Designing a Minibinder Against a DUF1934 Protein

How can helices grip a surface built mostly of β-strands, where oily side chains lie among polar ones? Burying nonpolar surface is favorable, but every polar group stripped of water needs a new partner. A DUF1934 domain-containing protein from Eubacteriales poses this problem to our 73-residue minibinder.

The target sequence: MNSKVLVTIRGVQHEFEEIFDTGIQTIQQGTYRQVSGKHIITYEEPAGEASVSSQSTIKNMLKISSGSVSITKHGETAIDMLFKEGYYHSGMYETQFGTLQAGFITSKLNITETADSIDIQIDYGLELNYSHVSDCTVFINIHSL

The starting binder: GVEREKRRLRKKFERIVRLFKEDPYSKKREAYLLAVVEILEFFEENAENEEDEEMIREAKRLADEIFFYGVFQ

Modelled complex:
Amino acid sequence: MNSKVLVTIRGVQHEFEEIFDTGIQTIQQGTYRQVSGKHIITYEEPAGEASVSSQSTIKNMLKISSGSVSITKHGETAIDMLFKEGYYHSGMYETQFGTLQAGFITSKLNITETADSIDIQIDYGLELNYSHVSDCTVFINIHSL
Amino acid sequence: GVEREKRRLRKKFERIVRLFKEDPYSKKREAYLLAVVEILEFFEENAENEEDEEMIREAKRLADEIFFYGVFQ
């Protein structure tokens, strides 16, 4: 894996025995490093046009271990998600507009690595304020540039 | 009453759909999400017909979409 990578994330919703492919896909350039056998990918969201400030950027960190994937978003509200097959991860997130519980029930986690790529599939159920919202599949590809 | 609140919340939902589609990267995404979840909770407690059940399905779809943009974008 090169230190410069392309991160592609695509989500699919499962509803009422049907699959809705919303076509939601994101593509962002990021940086790859390996620390203690873990893959660590960072990618940033633009915070504004003419402004450069390390405190104003939104940083995302993807950590990949054997059998687990964590995604951390460091914006105005810090969001931390852990996906591990058979695991329920629930957190309380305090936003400037109120508090939100988000829960993730991971039913499948598949990680496939090559010399130039990492492919992840996560099947999970989403809860918001303890109410079931959706059954989702997220595909993440990290590819060397 | 409940029926008046259902009408108010349906209008609020329509407004959020429009605002989110106009700017999916708005910094108000978290406010939209919280409002949609509150609408979902109300209709889950008070659904009486297929139109109410459709509102629940629509609220779930929008909540998931807003959450996905906030988490993965």

All structures and binding outcomes here come from computed models of the complex, not from measurement. Each trial alters the working design, meaning the best binder so far, and changes are carried forward only where stated.

1. Phe68→Gln replaces a helix 3 ring that lies against target Gly11 and Ile24. The variant is predicted to bind about as strongly as the working design. Gln68 hydrogen-bonds to target Tyr124, which may repay the lost nonpolar contact.

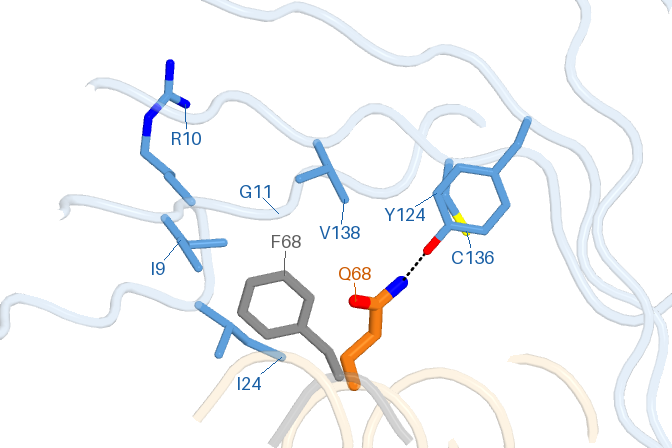
Phe68→Gln, with the old side chain gray, the new one orange, and target residues including Gly11, Ile24 and Tyr124 blue. In every panel, a dashed line is a polar contact in that particular model; the text follows the consensus of the predictions, so the two can differ.

2. Gln73→Ser shortens the binder's last residue, which touches target Thr26 and bonds through its backbone to target Lys73. The modelled complex seems about as tightly bound. Ser73 makes backbone hydrogen bonds to target Gln28 and Asn60 instead, suggesting an adaptable chain end.

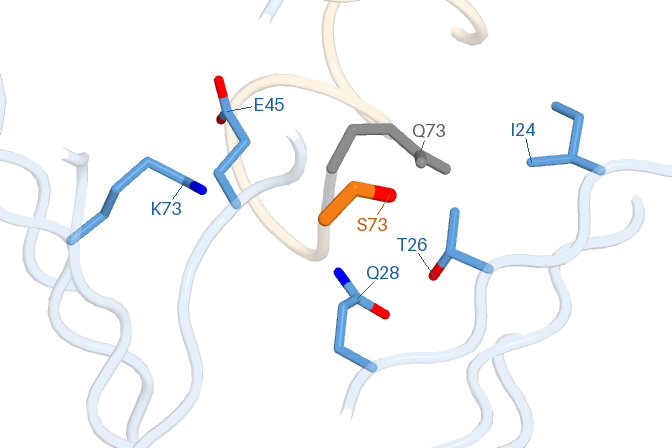
Gln73→Ser near target Thr26, Gln28 and Lys73.

3. Lys27→Tyr/Leu33→Gly/Phe72→Tyr alters residues that respectively graze target Phe97, meet target Leu100, and nestle among target Ile9, Ile71 and Val138. Versus the working design, this is predicted to be a far weaker binder. The model cannot place it reliably, so contacts offer no explanation. Glycine may destabilize helix 2, and burying a tyrosine hydroxyl may be costly.

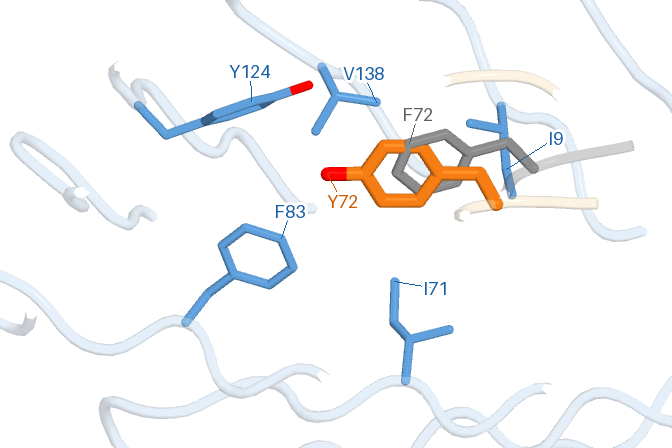
Phe72→Tyr among target Ile9, Ile71, Phe83, Tyr124 and Val138.

4. Asp64→Trp removes a helix 3 carboxylate that hydrogen-bonds to target Gln13 and Ser134. The expectation is that binding stays about the same. The indole spreads over target Gly11, Val12, Gln13, Ile24, Leu126 and Cys136, apparently trading polar bonds for burial of similar worth.

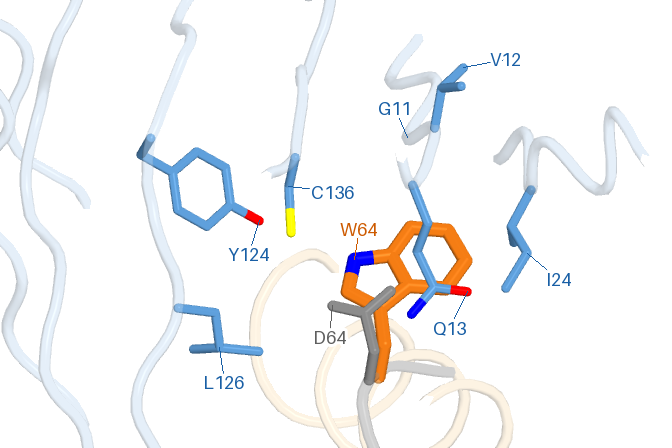
Asp64→Trp beside target Gly11, Gln13, Ile24 and Cys136.

5. Next comes Glu30→Ile/Glu44→His/Phe72→Trp. The helix 2 glutamates hydrogen-bond to target Thr77 and Ser131 respectively, while Phe72 occupies the pocket by target Ile9. The variant is computed to bind less strongly. Trp72 reaches target Phe83 and Ile140 and bonds to target Tyr124, but both glutamates' bonds vanish, as do those from binder Glu41 and Lys60. These losses may outweigh a fuller pocket.

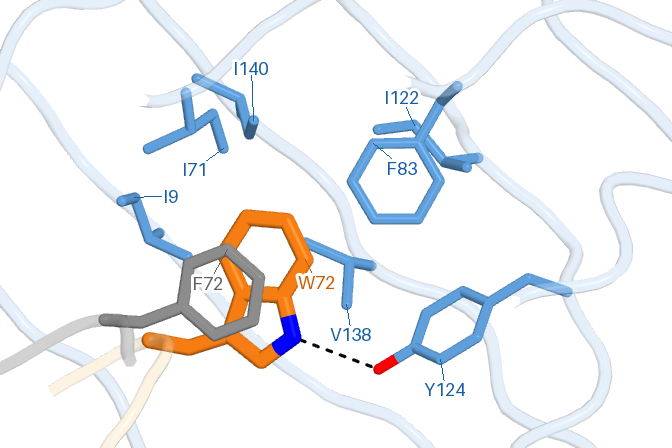
Phe72→Trp among target Ile9, Phe83, Tyr124 and Ile140.

6. Ala31→Leu enlarges a helix 2 side chain touching Phe97 in a target loop. The modelled complex seems more tightly bound, and this becomes the working design. Leu31 keeps the same partner, while binder Leu33 and Val71 gain contact with target Tyr93, and binder Phe67 with target Ile79. Leucine probably covers the target's ring better and may settle neighboring residues.

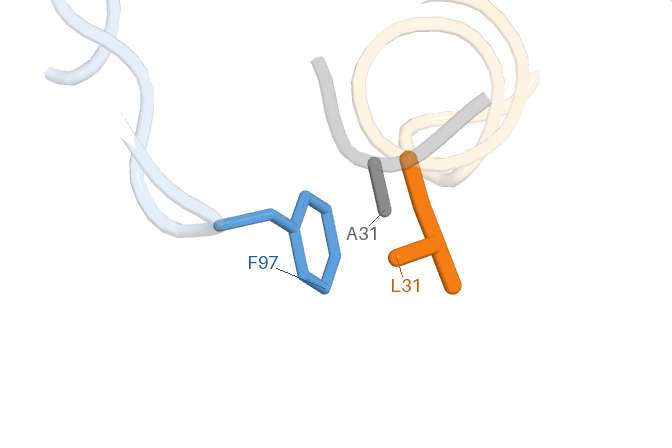
Ala31→Leu beside target Phe97.

7. Val37→Gln/Phe68→Ile/Val71→Ile changes three nonpolar residues. Val37 touches target Leu100, Leu128 and Asn129; Phe68 covers target Arg10, Gly11 and Ile24; Val71 meets target Ile79, Met81 and Tyr93. Against the working design, the prediction is a much weaker binder. No dependable bound arrangement emerges. A buried amide or ill-fitting branched side chains could be responsible, but their effects cannot be separated.

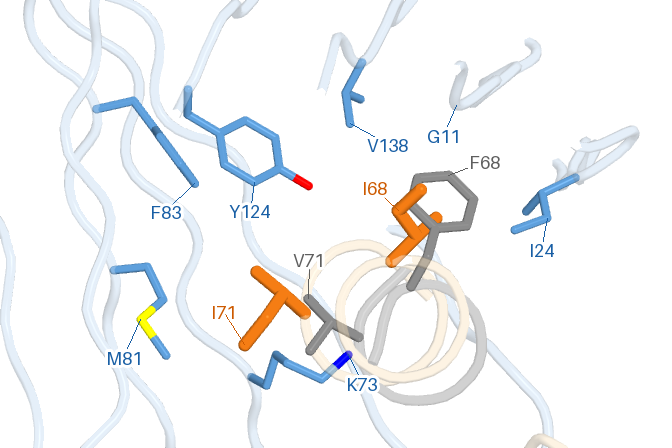
Val71→Ile and Phe68→Ile near target Gly11, Ile24, Lys73 and Met81.

8. Leu33→Ala/Phe68→Tyr/Gln73→His alters the leucine against target Tyr93 and Leu100, the ring over target Gly11, and the chain end beside target Ile24 and Thr26. These changes are expected to weaken binding greatly. Tyr68 bonds to the target backbone at Ile9 and Gly11, and His73 to target Thr26. However, Ala33 scarcely reaches target Leu100, and binder Glu41 and Glu44 lose their hydrogen bonds, suggesting that helix 2 loosens.

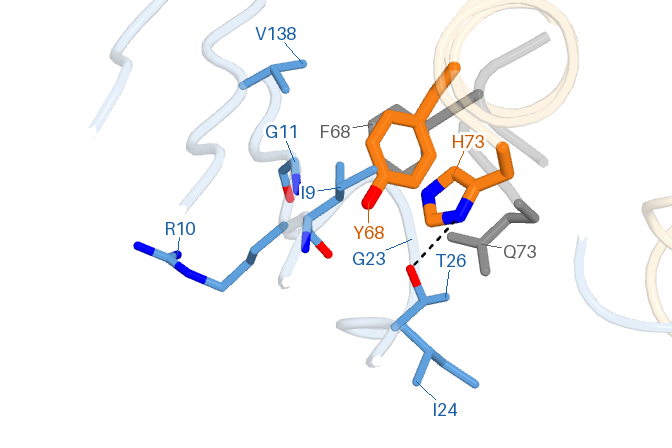
Phe68→Tyr and Gln73→His near target Ile9, Gly11 and Thr26.

9. Val71→Thr swaps a methyl for a hydroxyl where helix 3 meets target Ile79, Met81 and Tyr93. The variant is predicted to bind less strongly than the working design. Of those partners Thr71 keeps only Met81, and its backbone bond to target Lys73 goes. In this setting, the hydroxyl seems to unsettle a nonpolar cluster.

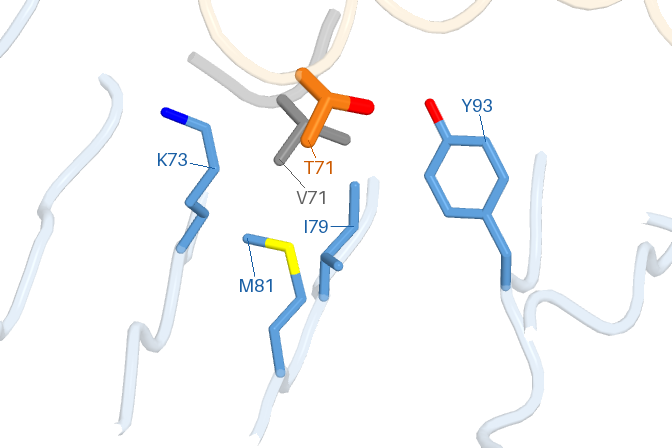
Val71→Thr beside target Lys73, Ile79, Met81 and Tyr93.

10. In Lys60→Arg/Asp64→Trp/Gln73→Ser, the original lysine bonds to the backbone of target His132, the aspartate bonds to target Gln13 and Ser134, and the glutamine touches target Ile24 and Thr26. The computed complex seems about as tight as before. Arg60 preserves the lysine's contacts, Trp64 covers the target strand from Gly11 to Gln13, and Ser73 makes only glancing contact. Gains and losses apparently balance.

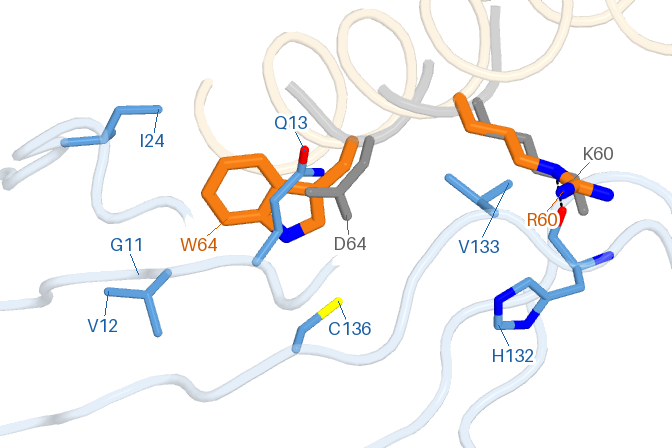
Asp64→Trp and Lys60→Arg near target Gly11, Gln13, His132 and Val133.

11. Glu41→Gln/Asp64→Trp/Gln73→Ser repeats two of those changes and neutralizes a helix 2 glutamate bonded to target Asn129. Versus the working design, this is predicted to be the stronger binder, so all three changes are kept. Gln41 bonds to target Ser131 and the backbone of target Asn129, while Trp64 lies as in trial 10. An amide can donate hydrogen bonds, unlike a carboxylate, which may help, though Gln41 is not tested alone.

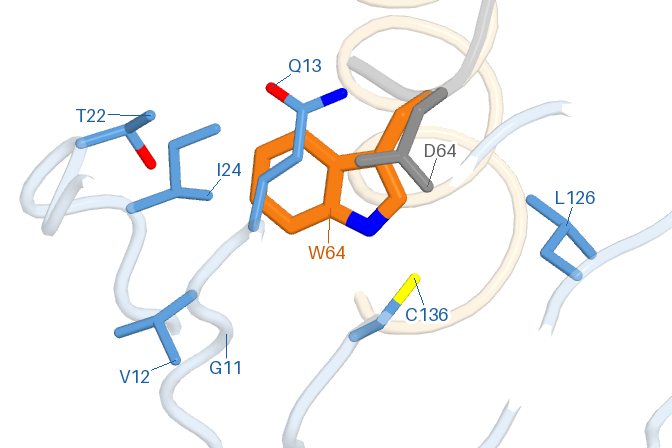
Asp64→Trp beside target Gly11, Val12, Gln13 and Ile24.

12. Leu34→Ile moves a branch point in a helix 2 residue resting on target Phe97, Gly98 and Leu100. Binding is expected to remain about the same. Ile34 retains these partners, so the patch seems to accept either shape.

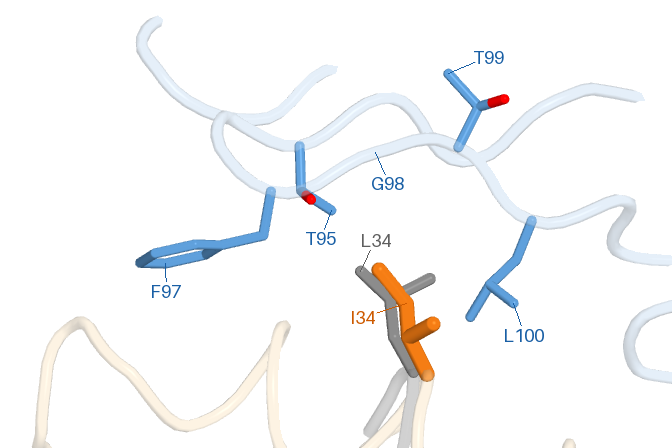
Leu34→Ile against target Phe97, Gly98 and Leu100.

13. Glu30→Gln/Leu34→Lys/Val71→Gln alters the glutamate bonded to target Thr77, that same leucine, and the valine against target Ile79, Met81 and Tyr93. The variant is modelled as binding less strongly. Gln30 and Gln71 find hydrogen bonds to the target backbone, but Lys34 loses target Leu100 and Gln71 loses target Tyr93. Polar groups probably serve these oily patches poorly, although no single change can be blamed.

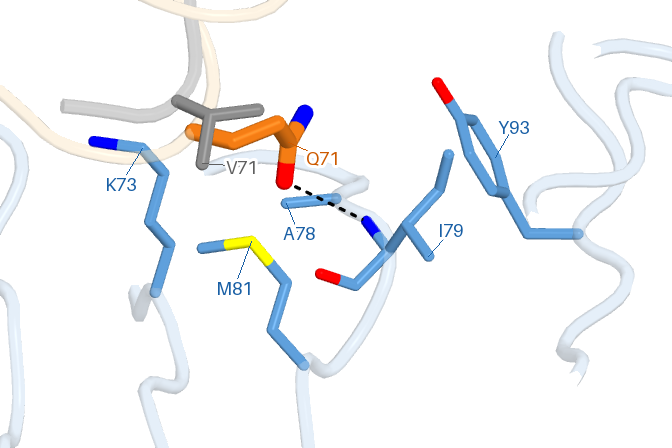
Val71→Gln near target Ile79, Met81 and Tyr93.

14. Glu30→Pro/Lys60→Arg/Val71→Thr replaces the hydrogen-bond partners of target Thr77 and His132, along with the valine beside target Met81. The predicted complex seems about as tightly bound. Pro30 rests on target Thr95 and Phe97, and Arg60 keeps the lysine's bond. Unlike in trial 9, Thr71 retains target Ile79, Met81 and Tyr93, so threonine's cost appears to depend on its surroundings.

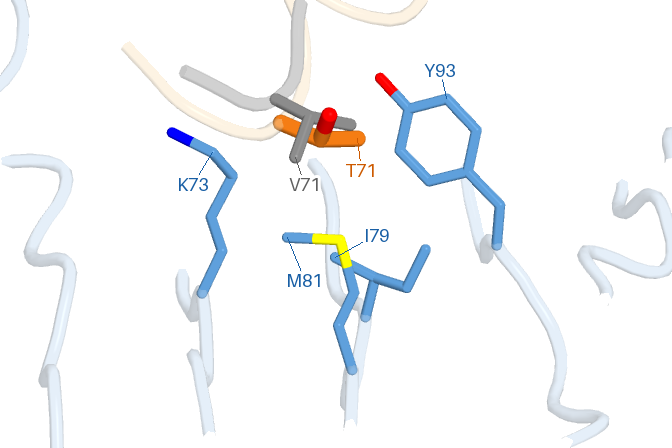
Val71→Thr among target Lys73, Ile79, Met81 and Tyr93.

15. Arg29→Ala/Glu30→Pro/Gln41→Lys changes helix 2 residues that respectively form a salt bridge with target Glu45, bond to target Thr77, and bond to target Asn129 and Ser131. Beside the working design, this is predicted to be a roughly equal binder. Ala29 makes no lasting contact, Pro30 touches target Thr95, and Lys41 keeps the bond to the target's Asn129 backbone. The salt bridge may be worth little, as is common where water competes.

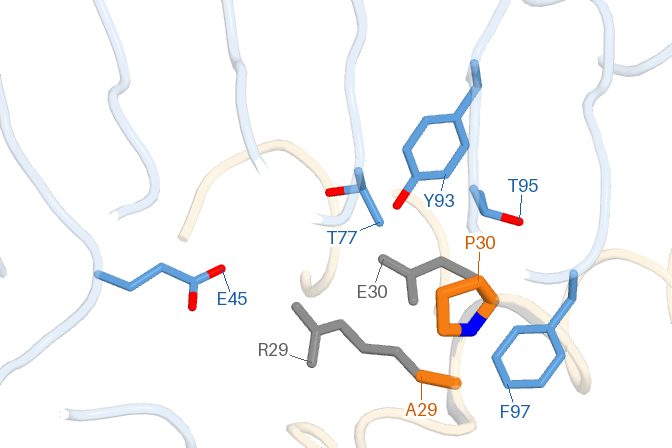
Glu30→Pro and Arg29→Ala near target Glu45, Thr77 and Thr95.

16. Glu30→Pro, now alone, replaces the side chain that bonds to target Thr77 and touches target Thr95. It is expected to leave binding essentially unchanged. Pro30 lies against target Thr95 and Phe97. Proline is probably tolerated because it sits near the start of helix 2, where no backbone NH is needed for helical bonding.

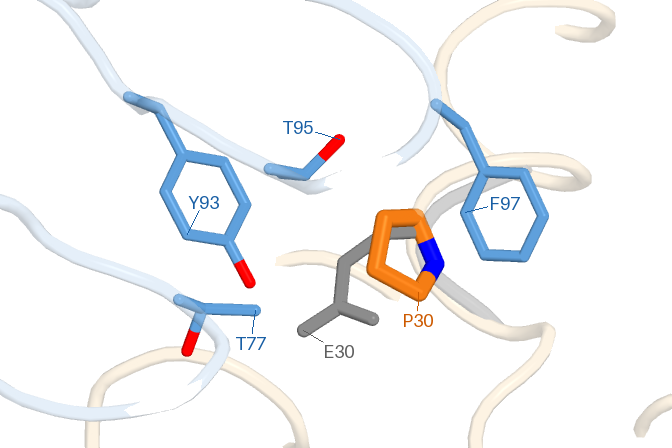
Glu30→Pro beside target Thr77, Thr95 and Phe97.

17. Ser73→Gln restores the original last residue, where serine only brushes target Thr26, Gln28 and their neighbors. The variant is computed to bind about as strongly as the working design. Gln73 makes a backbone hydrogen bond to target Gln28, again suggesting that this side chain matters little.

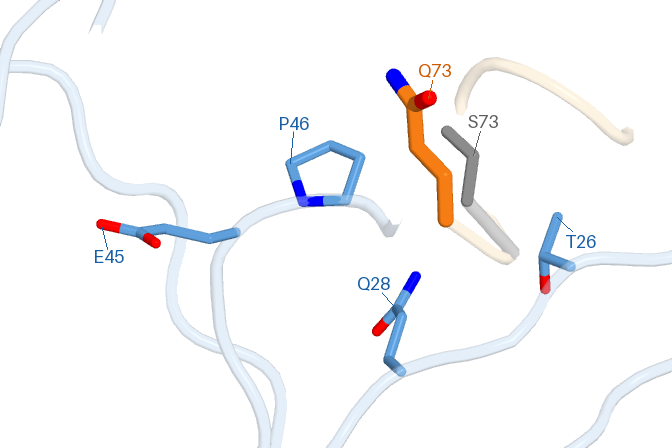
Ser73→Gln near target Thr26, Gln28, Glu45 and Pro46.

The best design overall comes from trial 11 and carries Ala31→Leu/Glu41→Gln/Asp64→Trp/Gln73→Ser. Its interface is modelled with confidence, and it is predicted to bind far better than the starting binder.

Its sequence: GVEREKRRLRKKFERIVRLFKEDPYSKKRELYLLAVVEILQFFEENAENEEDEEMIREAKRLAWEIFFYGVFS

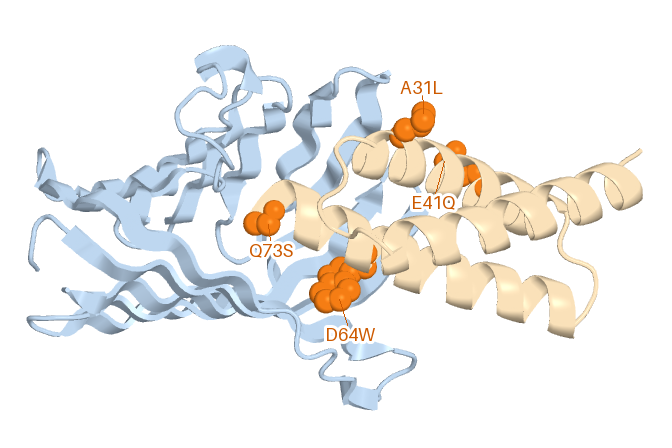
The final complex, with the target pale blue, the binder pale orange, and side chains that differ from the start as orange spheres.

The predictions favor a broad nonpolar face across two binder helices. On helix 2, they favor leucine at 31 against target Phe97, the only change that helps when made alone, along with Leu33, Val37 and leucine or isoleucine at 34 around target Leu100. On helix 3, Phe67, never varied, lies against target Phe104, Leu126 and Leu128; Val71 meets target Ile79, Met81 and Tyr93; and Phe72 fills the pocket by target Ile9. Binder position 64 accepts aspartate or tryptophan, and 68 accepts phenylalanine or glutamine.

Around this face, the models favor polar side chains at binder positions 41, 44 and 60 that hydrogen-bond to target Asn129, Ser131 and His132. Binder positions 29, 30 and 73 appear forgiving. The predictions disfavor variants that shrink Leu33, put polar groups at 34 or 37, place isoleucine or tyrosine at 68, or enlarge Phe72, though each warning rests on combined changes. Polarity at 71 is risky, and new hydrogen bonds do not reliably make up for lost nonpolar packing.